# Reading the interface of a minibinder against PraB

The starting design is a 65-residue helical minibinder that rests its first and third helices against a surface made mostly of loops. Its target is PraB, the protein activator of alkane oxidation from Sphingomonas.

Target sequence: MKLFSAICASALALAGAGTANATTYTPAGTYVFQGSVNVNKGIALTCVLKLTVVVPEAAPDAHGTFSHGHTATATPVLSAGNFLCPTVTFSATPYPVSFDGTNVTLSGVVVNTITPGGCSGSISGVWNGGATPRSISLNASLPGGGTSAPCTIVGTITQISGPAGLTITNP

Starting binder sequence: GWKEEYKRQAFEFVEQLRPQIPDPELHQRLKDETQEIFDTVDEPKEIIRKMKEAIKKHYALAAAQ

Predicted complex (target, then binder):
């Protein structure tokens, strides 16, 4: 039997083995969530958070339609609101996304801030998968560098573009 | 317009820095520099850059005390 040249199938078998215990994002595609958030590192700003989430197609079909994916990555940008919001930036983007049945989590987040220390860690939010449009409710805290204050982010971001009906399921 | 709103936001942010710049003369110098930036600079991106640098400078001076 000649299936070992299917290293893509081995990658799909890793995705398939991961699919048995892996998250499924349906449909695949690029999603943008946006909303007003309060960010705080000892000093508070109200900003617009734009979160771009990419779900690659796990098995692209011959017609190029999006079916589903088993991975997602996210890129956050802060803008608008307070004029200093754009000075808060993110390094090491895009971030891997995970889902535990209730929360979506961005991991490996690095925040560059005006005040010293920055922040790094994970950002979690409640996935509102029953909402139309879909939304993520954030109430997260990331450790500050050294003894500096943590970064907090509170607010709801709502899908403004991408395929409708995003469903995130675990086995 | 936009410059008046940026100025309001800048002074609000500078006031929030007071616990981290407890020397009142140093905090007042940051307020004075904030006013000078808004009096002399018309480009929005330049205001953002100059305000970032002013805040960083005065924070560093406060930490050295």

The target's Phe83 is surrounded by the binder's Tyr6, Gln9 and Ala10 from helix 1, and Ile48 and Met51 from helix 3. Further along helix 1, Phe13 lies against the target's Ile43, Leu45 and Leu84, while Gln16 and Leu17 also meet Ile43. On helix 3, Lys52 reaches the target's Thr87, and Ile55 and Tyr59 cover the target loop from Ile114 to Pro116.

All structures here, and all gains, losses and ties in affinity, are computed rather than measured. Each mutant carries replacements in the binder and is compared with the current lead, the best design up to that point.

## 1. Position 48

With methionine in place of Ile48, predicted affinity is essentially unchanged. The flexible side chain keeps its contact with the target's Phe83 and extends to Pro86 and Thr87. The binder's Phe13 and Ile47 also pick up contacts, yet touching more surface brings no clear benefit. The starting design remains the current lead.

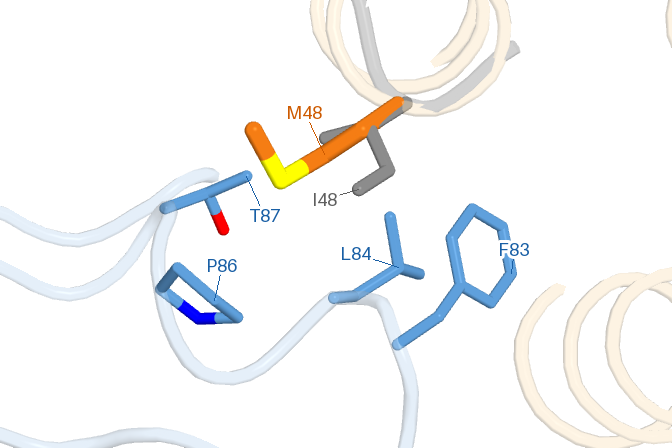
Methionine (orange) in place of Ile48 (gray), with the target's Phe83, Leu84, Pro86 and Thr87 in blue. These views use one predicted model apiece and draw its polar contacts as dashes; the text goes by what most predictions agree on, which may be fewer bonds.

## 2. Positions 9, 17 and 55

This mutant has threonine in place of Gln9 and valine in place of both Leu17 and Ile55. Predicted affinity decreases sharply, and no reliable bound arrangement emerges. Gln9 normally hydrogen-bonds to the backbone of the target's Phe83, while Leu17 and Ile55 meet the target's Ile43 and Ile114. The shorter side chains may fail to reach, but their effects cannot be separated.

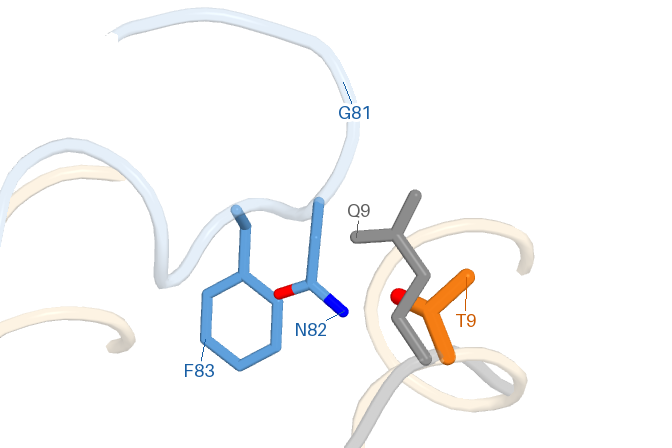
Threonine in place of Gln9, beside the target's Gly81, Asn82 and Phe83.

## 3. Position 20

Leucine in place of Gln20 leaves predicted affinity about level. Glutamine at this helix 1 position only grazes the target's Gly42 and Ile43, whereas leucine settles against Ile43. The nonpolar pairing is chemically reasonable but apparently adds little, and it is not kept.

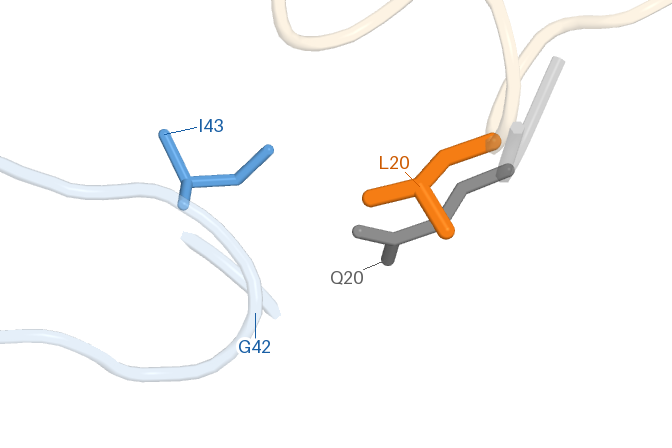
Leucine in place of Gln20, near the target's Gly42 and Ile43.

## 4. Positions 20 and 48

With tyrosine in place of Gln20 and threonine in place of Ile48, predicted affinity increases. Tyrosine turns a glancing contact with the target's Ile43 into a steady one, and threonine still touches the target's Phe83. A broad ring may cover Ile43 more usefully than leucine does, though neither replacement is tested alone. Both enter the current lead.

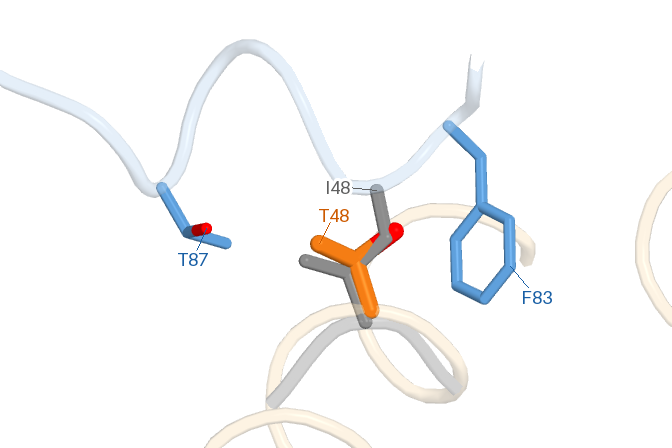
Threonine in place of Ile48, with the target's Phe83 and Thr87.

## 5. Positions 9 and 51

Aspartate in place of Gln9, together with phenylalanine in place of Met51, decreases predicted affinity. Aspartate preserves the hydrogen bond to the target's Phe83 backbone, and phenylalanine reaches the target's Leu84 as well as Phe83. Elsewhere, the binder's Lys52 gains the target's Ile114, but Tyr20 loses the target's Ile43. A charge beside a nonpolar patch, or a shift caused by the rigid ring, could explain the cost.

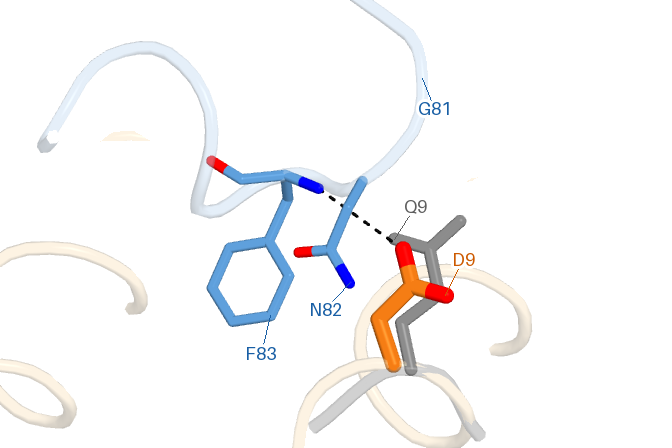
Aspartate in place of Gln9, next to the target's Gly81, Asn82 and Phe83.

## 6. Position 16

Lysine in place of Gln16 increases predicted affinity. In the current lead, glutamine touches the target's Ile43 and hydrogen-bonds to the backbone of Ala44. Lysine keeps only the Ile43 contact, while the binder's Thr48 gains a hydrogen bond to the target's Phe83 backbone. Lysine's long hydrocarbon stem may suit Ile43, or the whole binder may seat a little differently. Lys16 is carried forward.

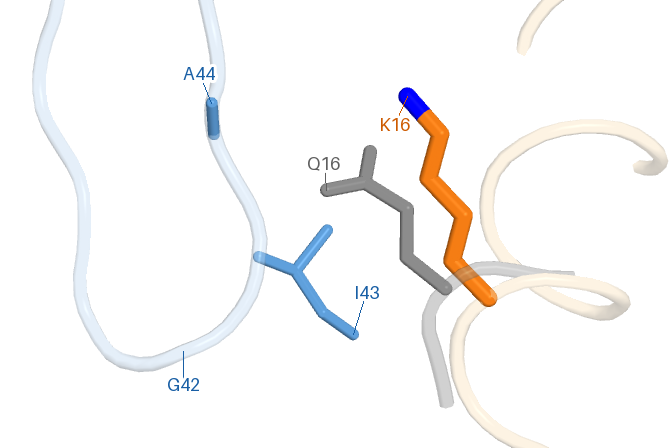
Lysine in place of Gln16, alongside the target's Gly42, Ile43 and Ala44.

## 7. Positions 16 and 52

The next mutant puts tyrosine in place of Lys16 and glutamate in place of Lys52, and predicted affinity decreases. Tyrosine meets the target's Gly42 and Ile43 and hydrogen-bonds to the backbone of Lys41, while glutamate retains the contact with the target's Thr87. However, the binder's Leu17 and Tyr20 lose the target's Ile43, and Phe13 loses the target's Leu45. The new ring seems to gain its contacts at its neighbors' expense, although the charge reversal may also matter.

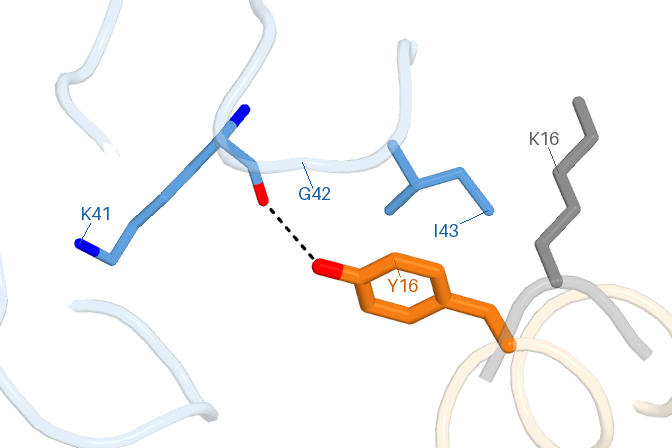
Tyrosine in place of Lys16, with the target's Lys41, Gly42 and Ile43.

## 8. Position 10

Arginine in place of Ala10 brings a large decrease in predicted affinity. Both side chains touch the target's Phe83, and the binder's Phe38 now does too, so contacts alone do not explain the result. Probably a methyl group leaves room for the target's ring, where a long, charged side chain is hard to accommodate.

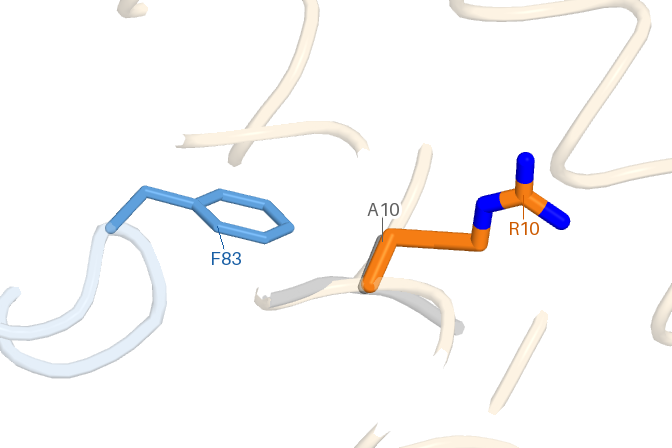
Arginine in place of Ala10, beside the target's Phe83.

## 9. Positions 6 and 38

With alanine in place of Tyr6 and leucine in place of Phe38, predicted affinity decreases steeply. Alanine scarcely reaches the target's Phe83, which tyrosine lies against. On helix 2, the faint contact between Phe38 and that same ring disappears with leucine. Removing both aromatic side chains likely leaves Phe83 poorly enclosed.

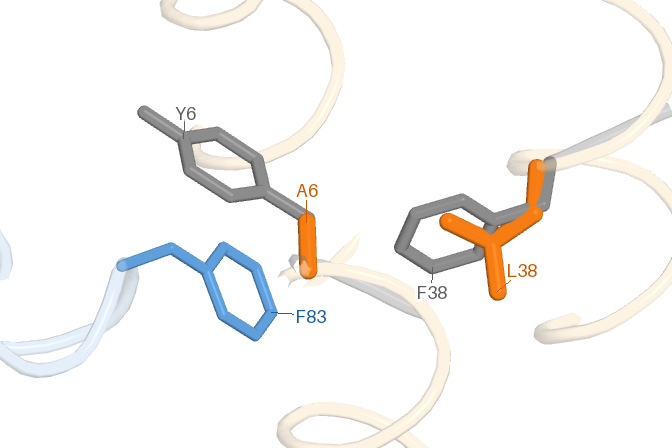
Alanine in place of Tyr6 and leucine in place of Phe38, around the target's Phe83.

## 10. Position 13

Asparagine in place of Phe13 greatly decreases predicted affinity. It keeps the target's Ile43 and forms a hydrogen bond to Asn82, but gives up Leu45 and Leu84. The binder's Lys16 and Tyr20 also come away from Ile43, and its Thr48 loses the backbone hydrogen bond. A new polar interaction appears to be a poor exchange for a ring that spans a hydrophobic patch.

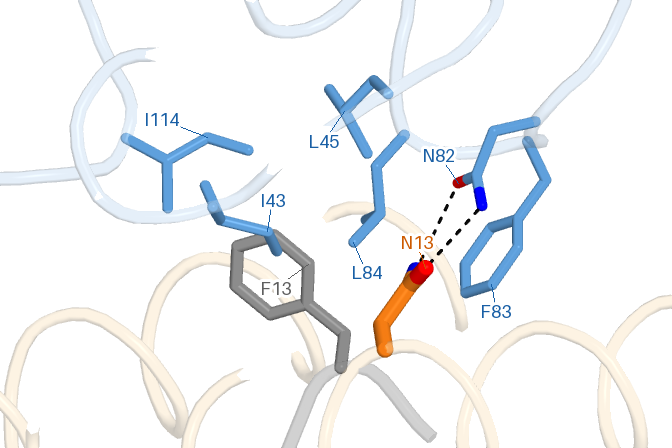
Asparagine in place of Phe13, among the target's Ile43, Leu45, Asn82 and Leu84.

## 11. Positions 9, 13 and 52

Here the binder has tyrosine in place of Gln9, tryptophan in place of Phe13 and glutamine in place of Lys52. Predicted affinity decreases severely, and the mutant cannot be placed on the target with any certainty. The original residues meet the target's Asn82 and Phe83, the patch around Leu45, and Thr87, respectively. Enlarging side chains a turn apart on helix 1 may crowd the interface, but no single replacement can be blamed.

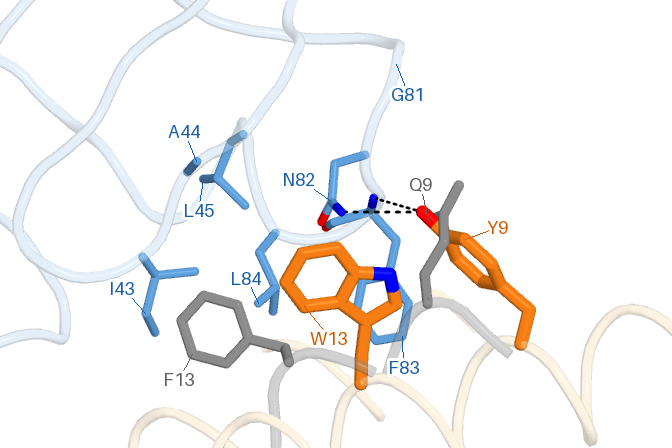
Tryptophan in place of Phe13 and tyrosine in place of Gln9, with the target's Ile43, Leu45, Asn82, Phe83 and Leu84.

## 12. Position 56

Glutamate in place of Lys56 makes little difference to predicted affinity. Lysine on helix 3 leans against the target's Ile114, whereas glutamate only brushes it. Neither that contact nor the sign of the charge seems important here, and the current lead keeps lysine.

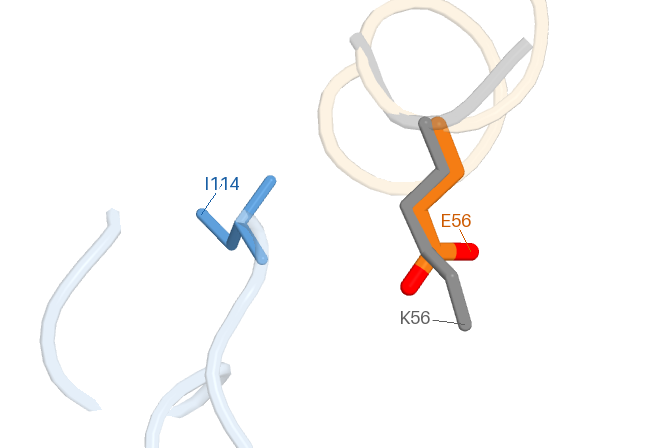
Glutamate in place of Lys56, near the target's Ile114.

## 13. Positions 13 and 20

With isoleucine in place of both Phe13 and Tyr20, the decrease in predicted affinity is large. Ile13 holds the target's Ile43 and Leu84 but misses Leu45, and Ile20 trades the target's Ile43 for a faint touch on Gly42. The binder also loses the Lys16 contact and the Thr48 hydrogen bond. The resemblance to the Asn13 mutant suggests that position 13 needs reach as well as hydrophobicity, though losing Tyr20 may contribute.

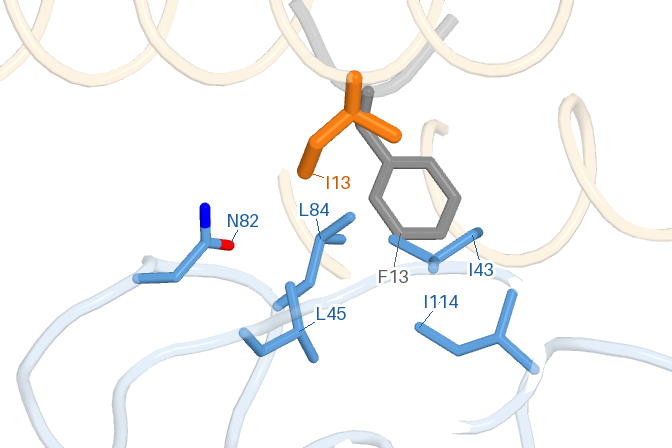
Isoleucine in place of Phe13, with the target's Ile43, Leu45, Leu84 and Ile114.

## 14. Position 6

With phenylalanine in place of Tyr6, predicted affinity holds roughly steady. Either ring rests against the target's Phe83, which suggests that the hydroxyl group contributes little. Tyrosine stays in the current lead.

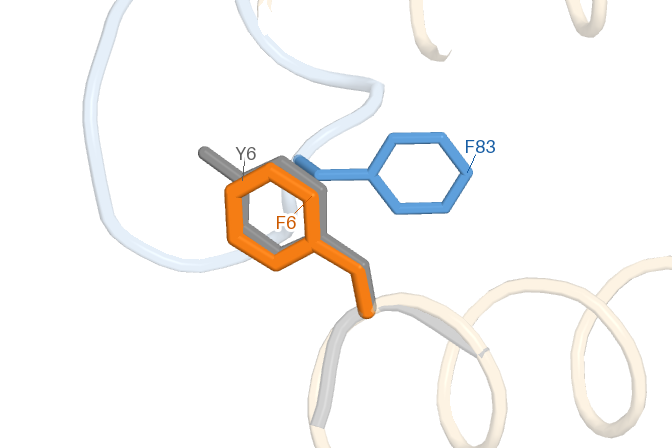
Phenylalanine in place of Tyr6, next to the target's Phe83.

## 15. Positions 10, 13 and 48

This mutant combines tyrosine in place of Ala10 with isoleucine in place of both Phe13 and Thr48. Predicted affinity decreases sharply, and the modelled complex is too uncertain for its contacts to be read. The replacements add bulk beside the target's Phe83, remove the ring that reaches its Leu45, and delete the hydroxyl that can bond to its backbone. Earlier mutants make positions 10 and 13 the likelier causes.

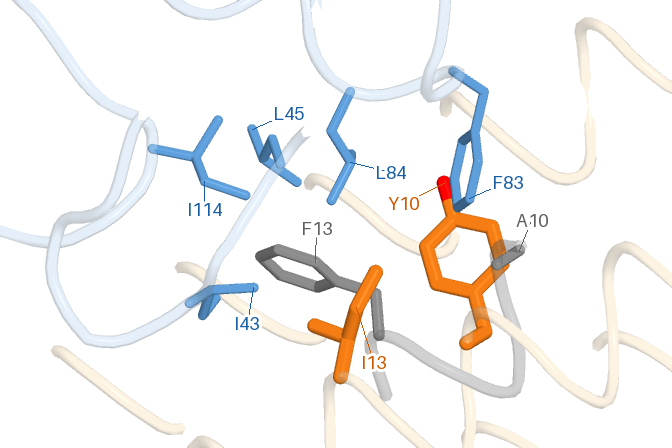
Isoleucine in place of Phe13 and tyrosine in place of Ala10, with the target's Ile43, Leu45, Phe83 and Leu84.

## 16. Positions 17 and 59

Lysine in place of Leu17 and glutamate in place of Tyr59 together produce a large decrease in predicted affinity. No dependable binding geometry is found. In the current lead, leucine touches the target's Ile43 and tyrosine covers its Thr115 and Pro116. Charged groups are costly to remove from water, so they plausibly suit these largely nonpolar surfaces poorly.

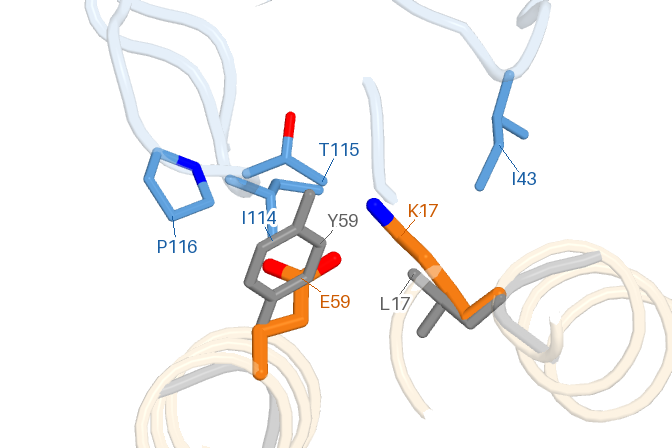
Glutamate in place of Tyr59 and lysine in place of Leu17, overlaid on the current lead's pose beside the target's Ile43, Ile114, Thr115 and Pro116.

## 17. Position 6

Glutamine in place of Tyr6 decreases predicted affinity. It still touches the target's Phe83, so the difference presumably lies in the quality of the contact. Since phenylalanine is tolerated here, a flat aromatic face appears to serve better than a flexible polar amide.

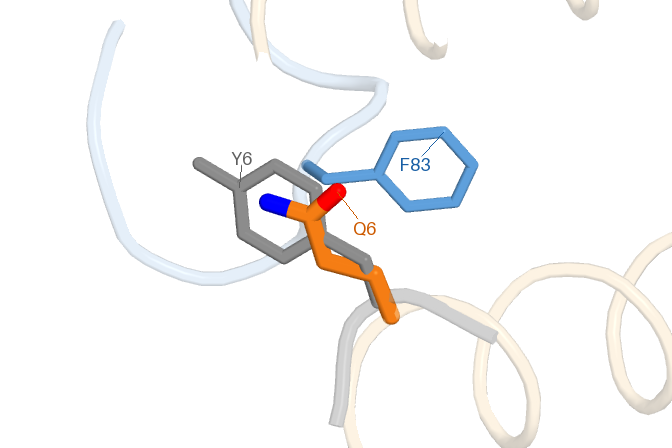
Glutamine in place of Tyr6, beside the target's Phe83.

## 18. Positions 6, 48 and 59

With tryptophan in place of Tyr6 and isoleucine in place of both Thr48 and Tyr59, predicted affinity increases. Tryptophan maintains the aromatic contact with the target's Phe83, which the binder's Phe38 now joins. Ile48 forfeits the backbone hydrogen bond and only skims the target's Phe83, Pro86 and Thr87. Ile59 keeps the target's Pro116 but releases Thr115, and the binder's Tyr20 now reaches both.

The larger ring may enclose Phe83 better, and the smaller residue at 59 may make room for Tyr20, but the credit cannot be divided. All three replacements are kept.

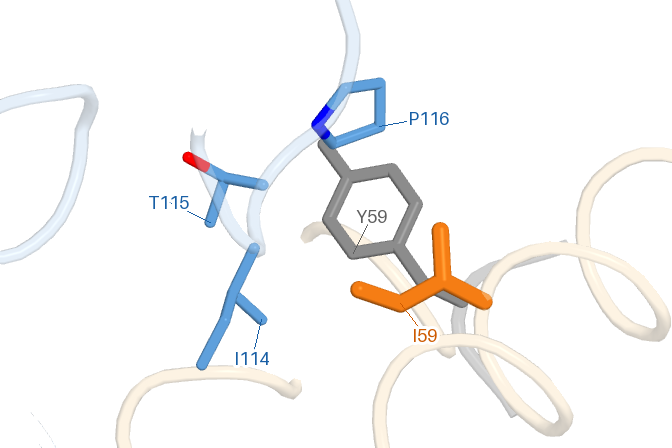
Isoleucine in place of Tyr59, with the target's Ile114, Thr115 and Pro116.

## The resulting design and what PraB wants

Mutant 18 is the best of the series, with a confidently modelled interface and a large increase in predicted affinity over the start. It differs from the start by Trp6, Lys16, Tyr20 and Ile59, position 48 having returned to isoleucine.

Final binder sequence: GWKEEWKRQAFEFVEKLRPYIPDPELHQRLKDETQEIFDTVDEPKEIIRKMKEAIKKHIALAAAQ

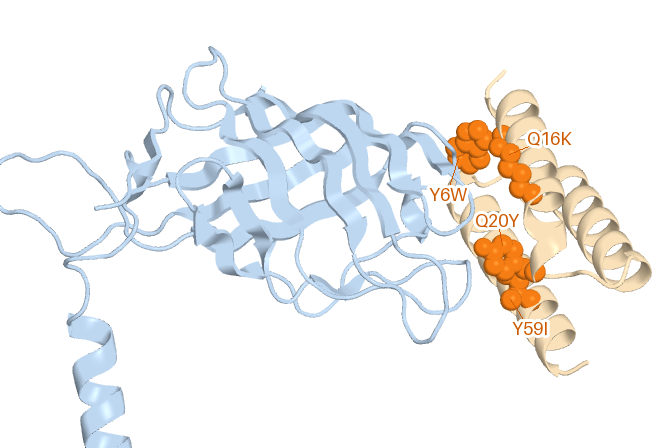
The whole final complex, with the target pale blue, the binder pale orange and the side chains that differ from the start as orange spheres.

The predictions favor a binder that encloses the target's Phe83. That means an aromatic ring at binder position 6 and a small residue such as alanine at 10. The best design also retains Gln9, with its backbone hydrogen bond, along with Phe38 and Met51, though these are only ever replaced in combination.

Over the target's Ile43, Leu45 and Leu84, the predictions favor phenylalanine at binder position 13, supported along helix 1 by lysine at 16, leucine at 17 and tyrosine at 20. Nonpolar side chains at binder positions 55 and 59 cover the target's Ile114 and Pro116, while the binder's positions 48 and 56 appear more forgiving.

The predictions argue against a bulky or charged residue at 10, loss of the ring at 6 or 13, and charges introduced together at 17 and 59. They also caution against trading established nonpolar contacts for an extra hydrogen bond, since this target appears chiefly to reward close coverage of its hydrophobic side chains.